Target, a translation elongation factor-like protein from the Parcubacteria group (possibly one domain of it): MKEKKEKPIGEVTHYYNHISVAVIKFNRKVKAGETVRFKGATTEFEQKLDSMQFDHKEVPQAEKGKEVGVKVDGRVRAGDEIFEV
Starting binder, a 94-residue minibinder: NKIKEFEDLFFKFVILYLSRKTYKEEGEEEKADEYEELDYDTLRKILKLMGLEDKAEAIVEQYKEVIGEDENYDVEDFEEEMNEVIDDWIAENQ

In silico complex, binder last:
């Protein structure tokens, strides 16, 4: 079976399970309010990115290559990928 | 409630660490130093909330020593080291 030609827009680099926070590094700018899809070996879900935090405050967008903290609706782990919806 | 307060404080703790790490990588040493102090203060608040005030200074001093000397050590490593204590506390307060 041929694989889909989806390209990830980011990756989870850390997950803090006690607070359900993923640290994400995007490979392009991502604005607050965008809906993305998390995909890993055991999880796949969509979530709107209403709140991304850096510098102990919300940011209007995640910058390419910079880590941001996001409270996620489902479980993820390092290596899980993020896709455009 | 205490679980919500823990979540808010720990999220702040994580974000302060990320900000410090980023500013260090960008060569913004003064900003990085400022976020280190806020990071330590936030950790003290977390430990006090968890009823670990009598051990807080020792825990904070160990964290300072490791995070300052080993740039690969991060808050995820700290969370893992504290995992049993955090799990037990959450179970008692959930």
């Amino acid at each position: 079976m041929k694989e889909k030609k989806e390209k990830p827009i980011g990756e989870v680099t850390h997950y803090y399970n006690h607070i359900s926070v993923a640290v994400i590094k995007f490979n392009r700018k991502v604005k607050a309010g965008e809906t993305v899809r998390f995909k890993g070996a055991t999880t796949e879900f969509e979530q709107k990115l209403d709140s991304m935090q850096f510098d102990h405050k919300e940011v209007p967008q995640a910058e390419k290559g910079k880590e941001v903290g996001v409270k996620v609706d489902g479980r993820v782990r390092a290596g899980d990928e993020i896709f455009e919806v | 409630n205490k679980i919500k307060e823990f979540e808010d404080l720990f999220f702040k703790f994580v974000i302060l660490y990320l900000s410090r790490k980023t500013y260090k990588e960008e060569g913004e040493e003064e900003k990085a130093d400022e976020y280190e102090e806020l990071d330590y203060d936030t950790l003290r608040k977390i430990l006090k909330l968890m009823g670990l005030e009598d051990k807080a200074e020792a825990i904070v001093e160990q964290y300072k020593e490791v995070i300052g000397e080993d740039e690969n050590y991060d808050v995820e490593d700290f969370e893992e080291e504290m995992n049993e204590v955090i799990d037990d506390w959450i179970a008692e307060n959930q």

The site on the target combines strand residues (H14, Y15, Y16, V21, V23, V68, G69, V70 and K71) with loop residues (N17, H18, I19, Q53, F54, D55, H56 and E67). It is a mixed surface: greasy patches around I19 and the valines, aromatic rings at Y16 and F54, histidines at H14, H18 and H56, and charges at D55, E67 and K71.

The binder meets it mainly with two helices. Helix 1 runs across I19, the valines and the D55/H56 loop, with F10, F11, V14, I15, L16 and L18 supplying most of the nonpolar contact. Helix 4 covers Y16 and H18, largely through acidic and polar side chains such as E76, E79, N83 and D87. Helix 2 contributes Y35, which reaches D55 and H56, and a loop places D74 beside H14.

Every structure and every ranking below comes from computation; nothing here has been measured in a laboratory. Each variant is compared with the reference, meaning the best design so far, which at first is the starting binder.

## Variant 1: F6→E

F6 sits near the start of helix 1, where it only grazes the target's H18 and I19. The substitution replaces a large aromatic ring with a negatively charged side chain.

The variant ranks lower than the reference, which stays as it is. The model doesn't place E6 with confidence, so its new contacts are unknown. A likely reason is that a charged group is a poor neighbor for the nonpolar I19.

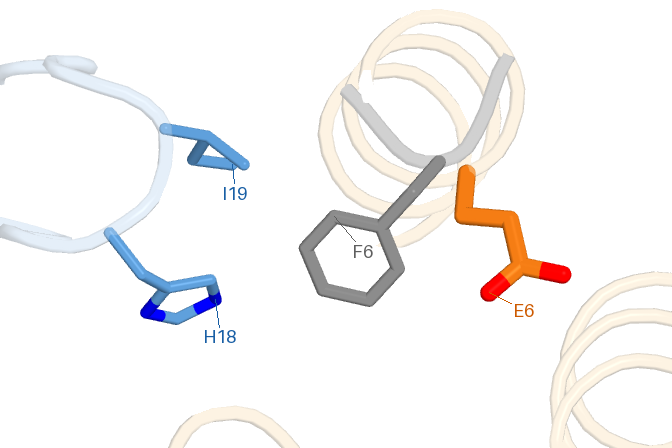
Close-up of F6→E near the target's H18 and I19, with the old side chain in gray, the new one in orange and the target's residues in blue. Only one of the repeated predictions is pictured each time, with dashes for its possible hydrogen bonds; some don't hold up in repeat predictions, and the text doesn't count them.

## Variant 2: E76→M

E76 is on helix 4, lying against the target's H14 and Y16. Methionine is about as long as glutamate but carries no charge.

This variant is predicted to be harmless: it ranks level with the reference, which is kept. M76 rests on the same two residues, H14 and Y16. The glutamate's charge probably contributes little here, since contact survives without it.

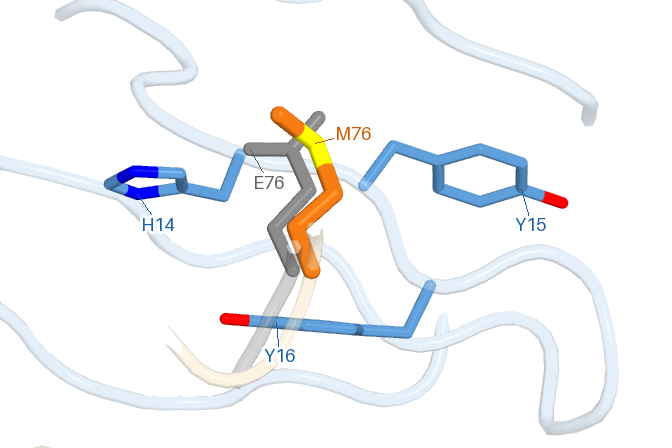
Close-up of E76→M beside the target's H14, Y15 and Y16.

## Variant 3: F10→P

F10, in helix 1, presses its ring against the target's I19. Proline is smaller, has no aromatic ring, and fits poorly inside a helix.

The variant is expected to be a weaker binder, and the reference doesn't change. P10 has no reliable modelled position. The likely cause is twofold: proline tends to disrupt a helix, and the aromatic surface facing I19 is gone.

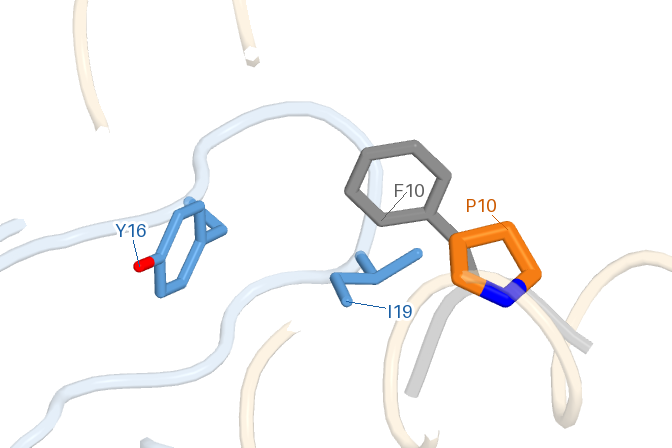
Close-up of F10→P near the target's Y16 and I19.

## Variant 4: E7→F / N83→S / I90→M

Three substitutions arrive together. On helix 1, E7 lies over I19 and forms a salt bridge with the target's K71. On helix 4, N83 hydrogen-bonds to H18, and I90 makes nonpolar contact with H18.

The trio comes out behind in the prediction, so the reference stands. None of the three new side chains is confidently placed. F7 cannot pair with K71 as E7 did, which may contribute, but the result can't be assigned to any one substitution.

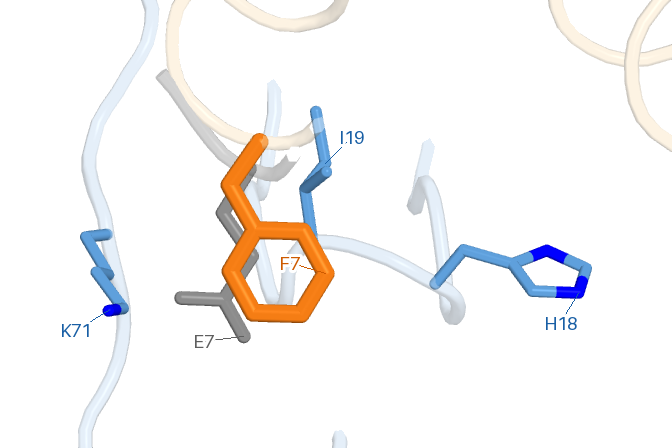
Close-up of E7→F near the target's H18, I19 and K71.

## Variant 5: L18→K

L18 is a helix 1 residue in contact with the target's V23 and E67. Lysine could in principle be attracted to E67, but it brings a positive charge to the side facing V23.

The variant ranks lower, and the reference is retained. K18 has no dependable position in the model. The probable reason is that the nonpolar contact with V23 matters more than a possible attraction to E67.

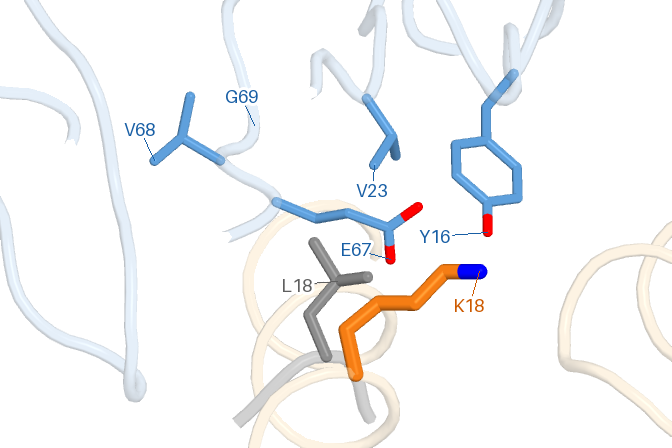
Close-up of L18→K near the target's Y16, V23, E67, V68 and G69.

## Variant 6: E7→L

Here position 7 changes alone. E7 still touches I19 and pairs with K71, while leucine offers a nonpolar side chain that might suit I19 but cannot pair with a charge.

The prediction is harmful, and the reference remains. L7 isn't placed with confidence. The result suggests that a greasy side chain is a poor fit at this position, perhaps because the charged K71 is so close.

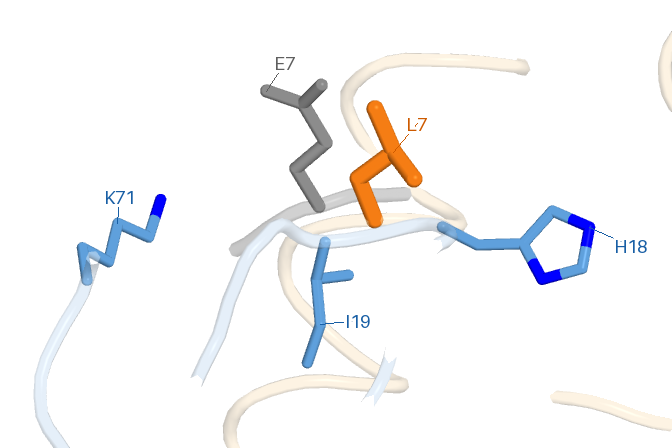
Close-up of E7→L near the target's H18, I19 and K71.

## Variant 7: V14→Y / E79→R / I86→F

V14, on helix 1, touches Y16. E79, on helix 4, touches Y16 and H18 and hydrogen-bonds to H18, both to its backbone and to its side chain. I86, also on helix 4, covers H18. The substitutions enlarge V14 and I86 and reverse the charge at E79.

Together they are expected to make a weaker binder, and the reference is not replaced. None of the new side chains has a trustworthy position. Added bulk at two close contacts could be hard to fit, but the three effects can't be separated.

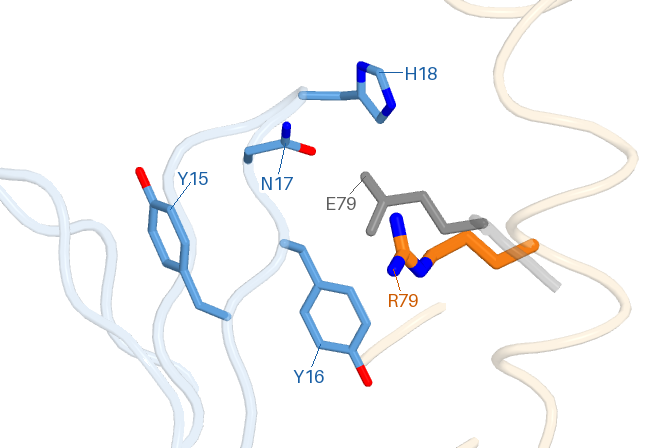
Close-up of E79→R near the target's Y15, Y16, N17 and H18.

## Variant 8: E79→K

Now E79 changes by itself, from negative to positive. In the reference it has the same contacts with Y16 and H18 just described.

The variant ranks about the same, so the reference carries on. K79 touches Y16 and hydrogen-bonds to H14 and Y16 instead of H18. F10 also gains contact with Y16, while D74 loses its hydrogen bond to H14, and V75 and E76 lose their contact with Y16. Gains and losses plausibly cancel.

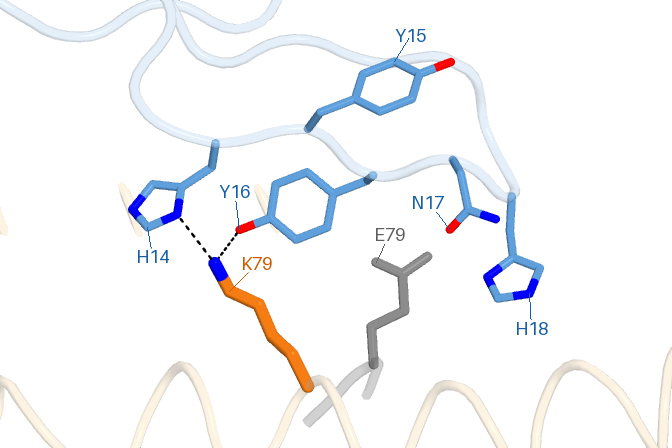
Close-up of E79→K among the target's H14, Y15, Y16, N17 and H18.

## Variant 9: K21→F

K21, on helix 1, forms a salt bridge with the target's E67. Phenylalanine replaces a long, flexible, charged side chain with a bulky, rigid, uncharged one.

The variant is predicted to be a weaker binder, and the reference is unchanged. F21 has no confident placement. It can't pair with E67, and its bulk may also be awkward here; the model doesn't show which matters more.

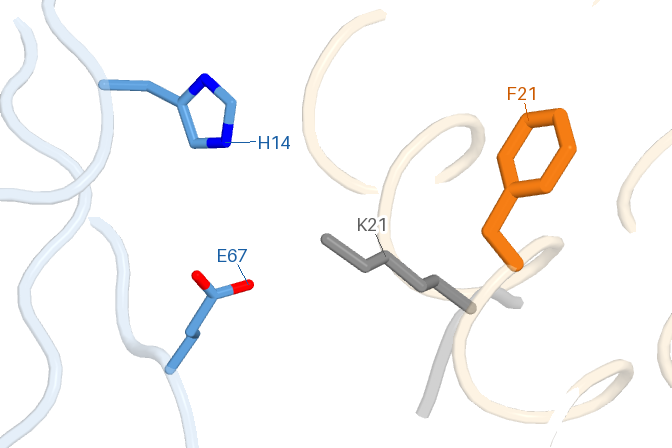
Close-up of K21→F near the target's H14 and E67.

## Variant 10: E79→L

Position 79 is tested again, this time with a nonpolar side chain that can neither pair with a charge nor hydrogen-bond. The glutamate it replaces still has its contacts with Y16 and H18.

The prediction is essentially neutral, and the reference stays. L79 makes no lasting contact with the target, and V75 loses its contact with Y16. Since both lysine and leucine are tolerated here, the hydrogen bonds of E79 look dispensable in the model.

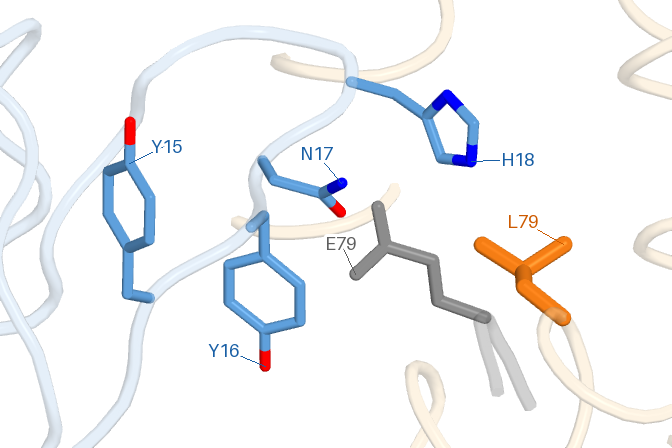
Close-up of E79→L near the target's Y15, Y16, N17 and H18.

## Variant 11: Y35→G

Y35 reaches over from helix 2, hydrogen-bonding to the target's D55 and lying against H56. Glycine has no side chain beyond a hydrogen atom.

The variant comes out behind in the prediction, and the reference holds. The model gives G35 no confident position. The simplest explanation is the loss of both the ring and the hydroxyl that served D55 and H56.

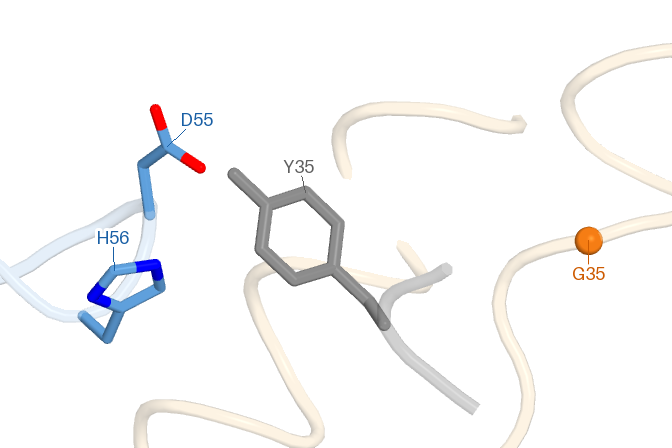
Y35→G laid onto the earlier design's pose, beside the target's D55 and H56.

## Variant 12: E7→K / I15→M / N83→S

Again three substitutions come at once. E7 touches I19 and pairs with K71; I15, on helix 1, touches Q53 and F54; N83 hydrogen-bonds to H18.

This variant ranks higher and becomes the new reference. K7 keeps its contact with I19, and the neighboring D8 now pairs with K71. M15 reaches Q53, H56 and G69, and S83 keeps the hydrogen bond to H18. F11 gains contact with K71. S19 now bonds to the side chain of D55 rather than its backbone and leaves F54, and L18 leaves E67. Methionine's flexibility may help it reach more of the target, but the gain belongs to the set.

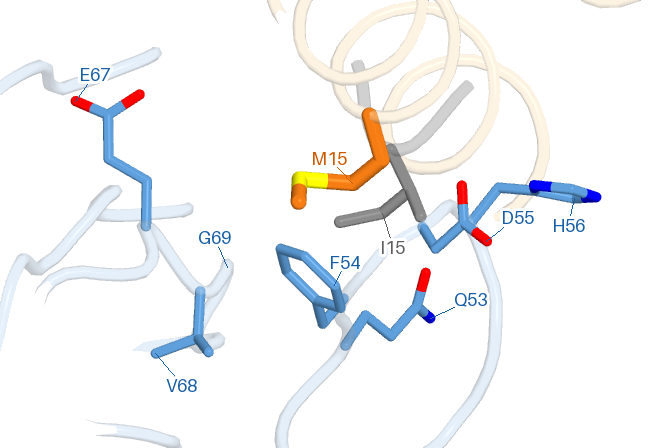
Close-up of I15→M near the target's Q53, F54, D55, H56, E67, V68 and G69.

## Variant 13: S19→Q

S19, on helix 1, hydrogen-bonds to D55 in the new reference. Glutamine is also polar and uncharged, but longer.

The variant is predicted to be helpful and becomes the reference. Q19 lies against D55, with no hydrogen bond listed. K12 gains contact with H56, while Y23 loses its hydrogen bond to D55. The longer side chain probably covers more of the loop.

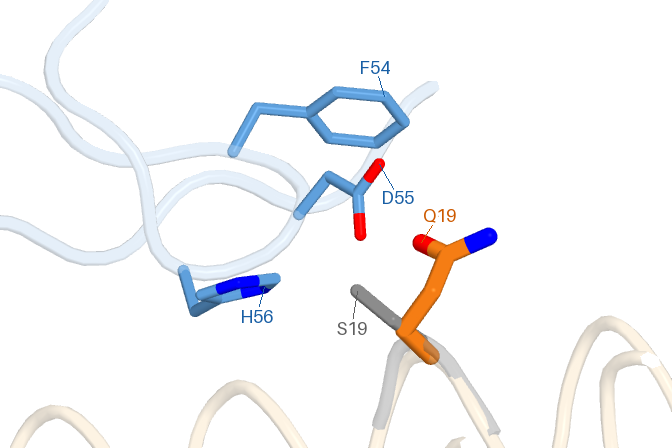
Close-up of S19→Q near the target's F54, D55 and H56.

## Variant 14: Y35→L

Y35 is revisited. In the current reference it hydrogen-bonds to D55 and lies against both D55 and H56. Leucine keeps some nonpolar bulk but has neither ring nor hydroxyl.

The variant ranks far lower, and the reference stays. L35 only skims D55 and H56, and a new salt bridge between the binder's E26 and the target's K66 doesn't make up for it. Nonpolar bulk alone evidently doesn't replace tyrosine, probably because D55 loses its polar partner.

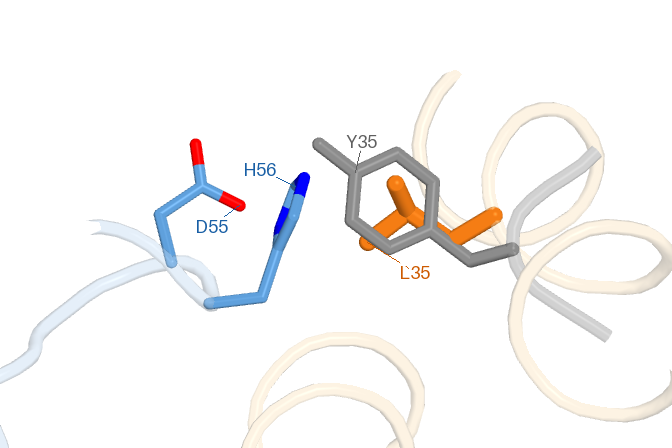
Close-up of Y35→L beside the target's D55 and H56.

## Variant 15: Y23→R

Y23, on helix 1, makes only slight contact with D55 in the current reference. Arginine is positively charged, so an attraction to the negative D55 seems possible.

The variant is expected to be a much weaker binder, and the reference is kept. R23 finds no stable contact with the target, so the hoped-for pairing doesn't form. So large a drop isn't explained by the contacts, given how little Y23 was touching.

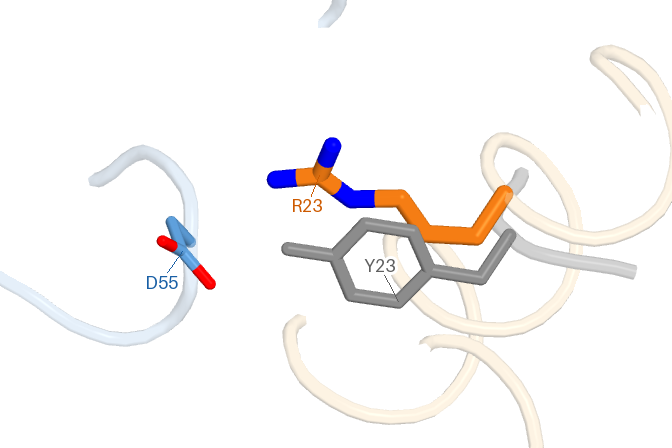
Close-up of Y23→R near the target's D55.

## Variant 16: E76→K

E76, on helix 4, lies against Y16 in the current reference. Lysine is long and flexible like methionine, but positively charged.

The variant comes out ahead in the prediction and becomes the reference. K76 stays against Y16 and adds hydrogen bonds to the backbone of Y15 and to N17. Those polar contacts are the likely advantage, since uncharged methionine, tried here on the starting design, was merely neutral.

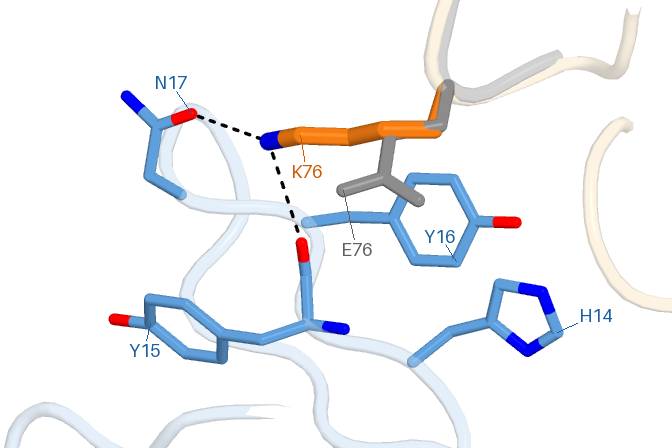
Close-up of E76→K among the target's H14, Y15, Y16 and N17.

## Variant 17: K21→M

By now K21 has no steady contact with the target; its earlier salt bridge with E67 is absent from the reference. Methionine removes the charge but keeps a slim, flexible side chain.

The variant ranks higher and is carried forward. M21 has no steady target contact either, so the interface offers no explanation for the gain. It does suggest that a charge at position 21 isn't essential, at least in this later design.

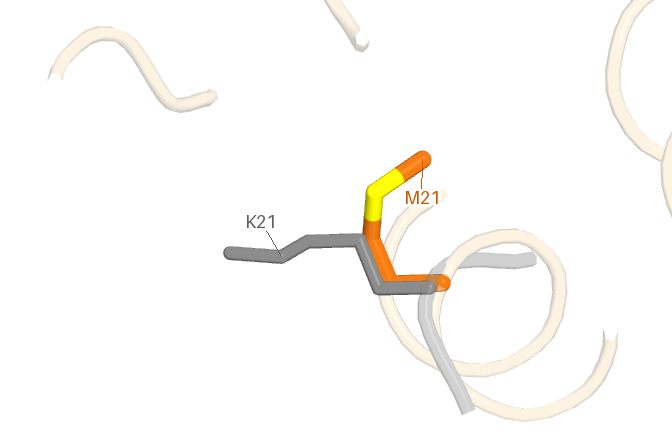
Close-up of K21→M, with no target residue close enough to be drawn.

## Variant 18: L16→E

L16, on helix 1, makes nonpolar contact with the target's H56. Glutamate is similar in length but negatively charged.

The variant is predicted to be strongly harmful, so the reference is not replaced. E16 still touches H56, yet F6 loses its contact with I19 and D74 its hydrogen bond to H14. The likely problem is placing a charge where a nonpolar side chain fits, though the contacts only partly account for so large a drop.

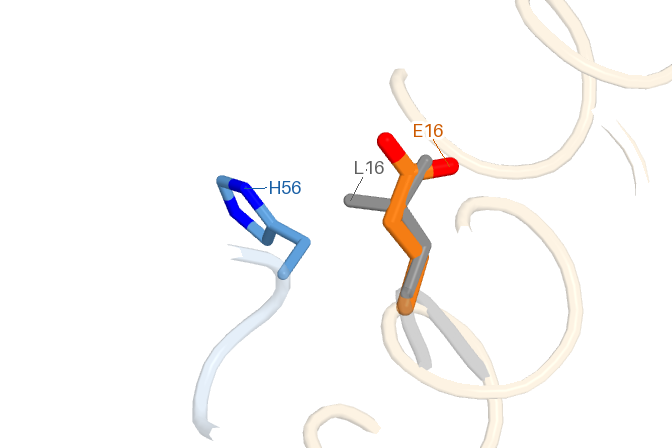
Close-up of L16→E beside the target's H56.

## The final design

The best design overall is the one reached with K21→M. It differs from the starting binder by E7→K, I15→M, S19→Q, K21→M, E76→K and N83→S. It ranks far higher than the start, and its modelled interface is confident.

Final binder: NKIKEFKDLFFKFVMLYLQRMTYKEEGEEEKADEYEELDYDTLRKILKLMGLEDKAEAIVEQYKEVIGEDENYDVKDFEEEMSEVIDDWIAENQ

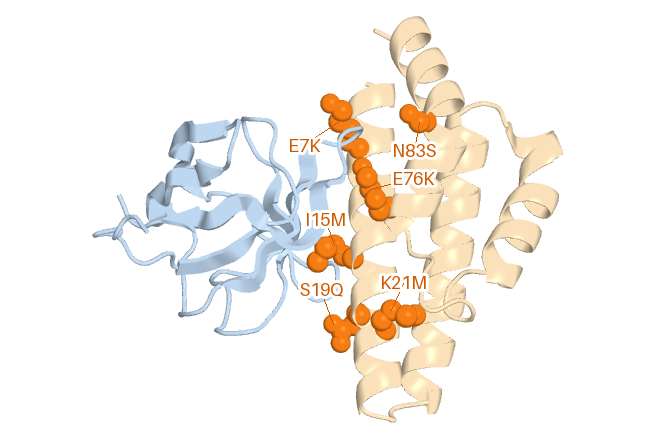
The whole final complex, with the target in pale blue, the binder in pale orange and the side chains that differ from the start as orange spheres.

## What this target wants from a binder

The predictions favor a helix 1 with a firmly nonpolar face. Around I19, aromatic side chains at positions 6 and 10 serve well; a charge at 6 and a proline at 10 both rank lower. Leucine suits position 18, against V23, and position 16, against H56, and a charged replacement is harmful at either. Position 15 accepts methionine, though that evidence comes from a combined variant.

Next to K71, position 7 seems to prefer a charged side chain to a greasy one. Leucine alone ranks lower, while lysine appears in a successful set in which D8 takes over the pairing with K71.

The D55/H56 loop calls for a tyrosine at position 35: neither glycine nor leucine replaces it. Glutamine at 19 is favored over serine. Tyrosine at 23 is best left alone, even though its contacts don't show why.

On helix 4, lysine at 76 is the clearest gain, with hydrogen bonds to Y15 and N17. Position 79 is forgiving, with glutamate, lysine and leucine ranking about equally. Serine at 83 can keep the bond to H18. Larger side chains at 14 and 86 are a doubtful choice, since they were tried only together and alongside a change at 79.

Position 21 favors methionine over lysine in the later design, while phenylalanine ranked lower in the starting one. In short, the predictions favor keeping the nonpolar face of helix 1 free of charge, keeping Y35, and using long polar side chains where they can reach the target's polar groups.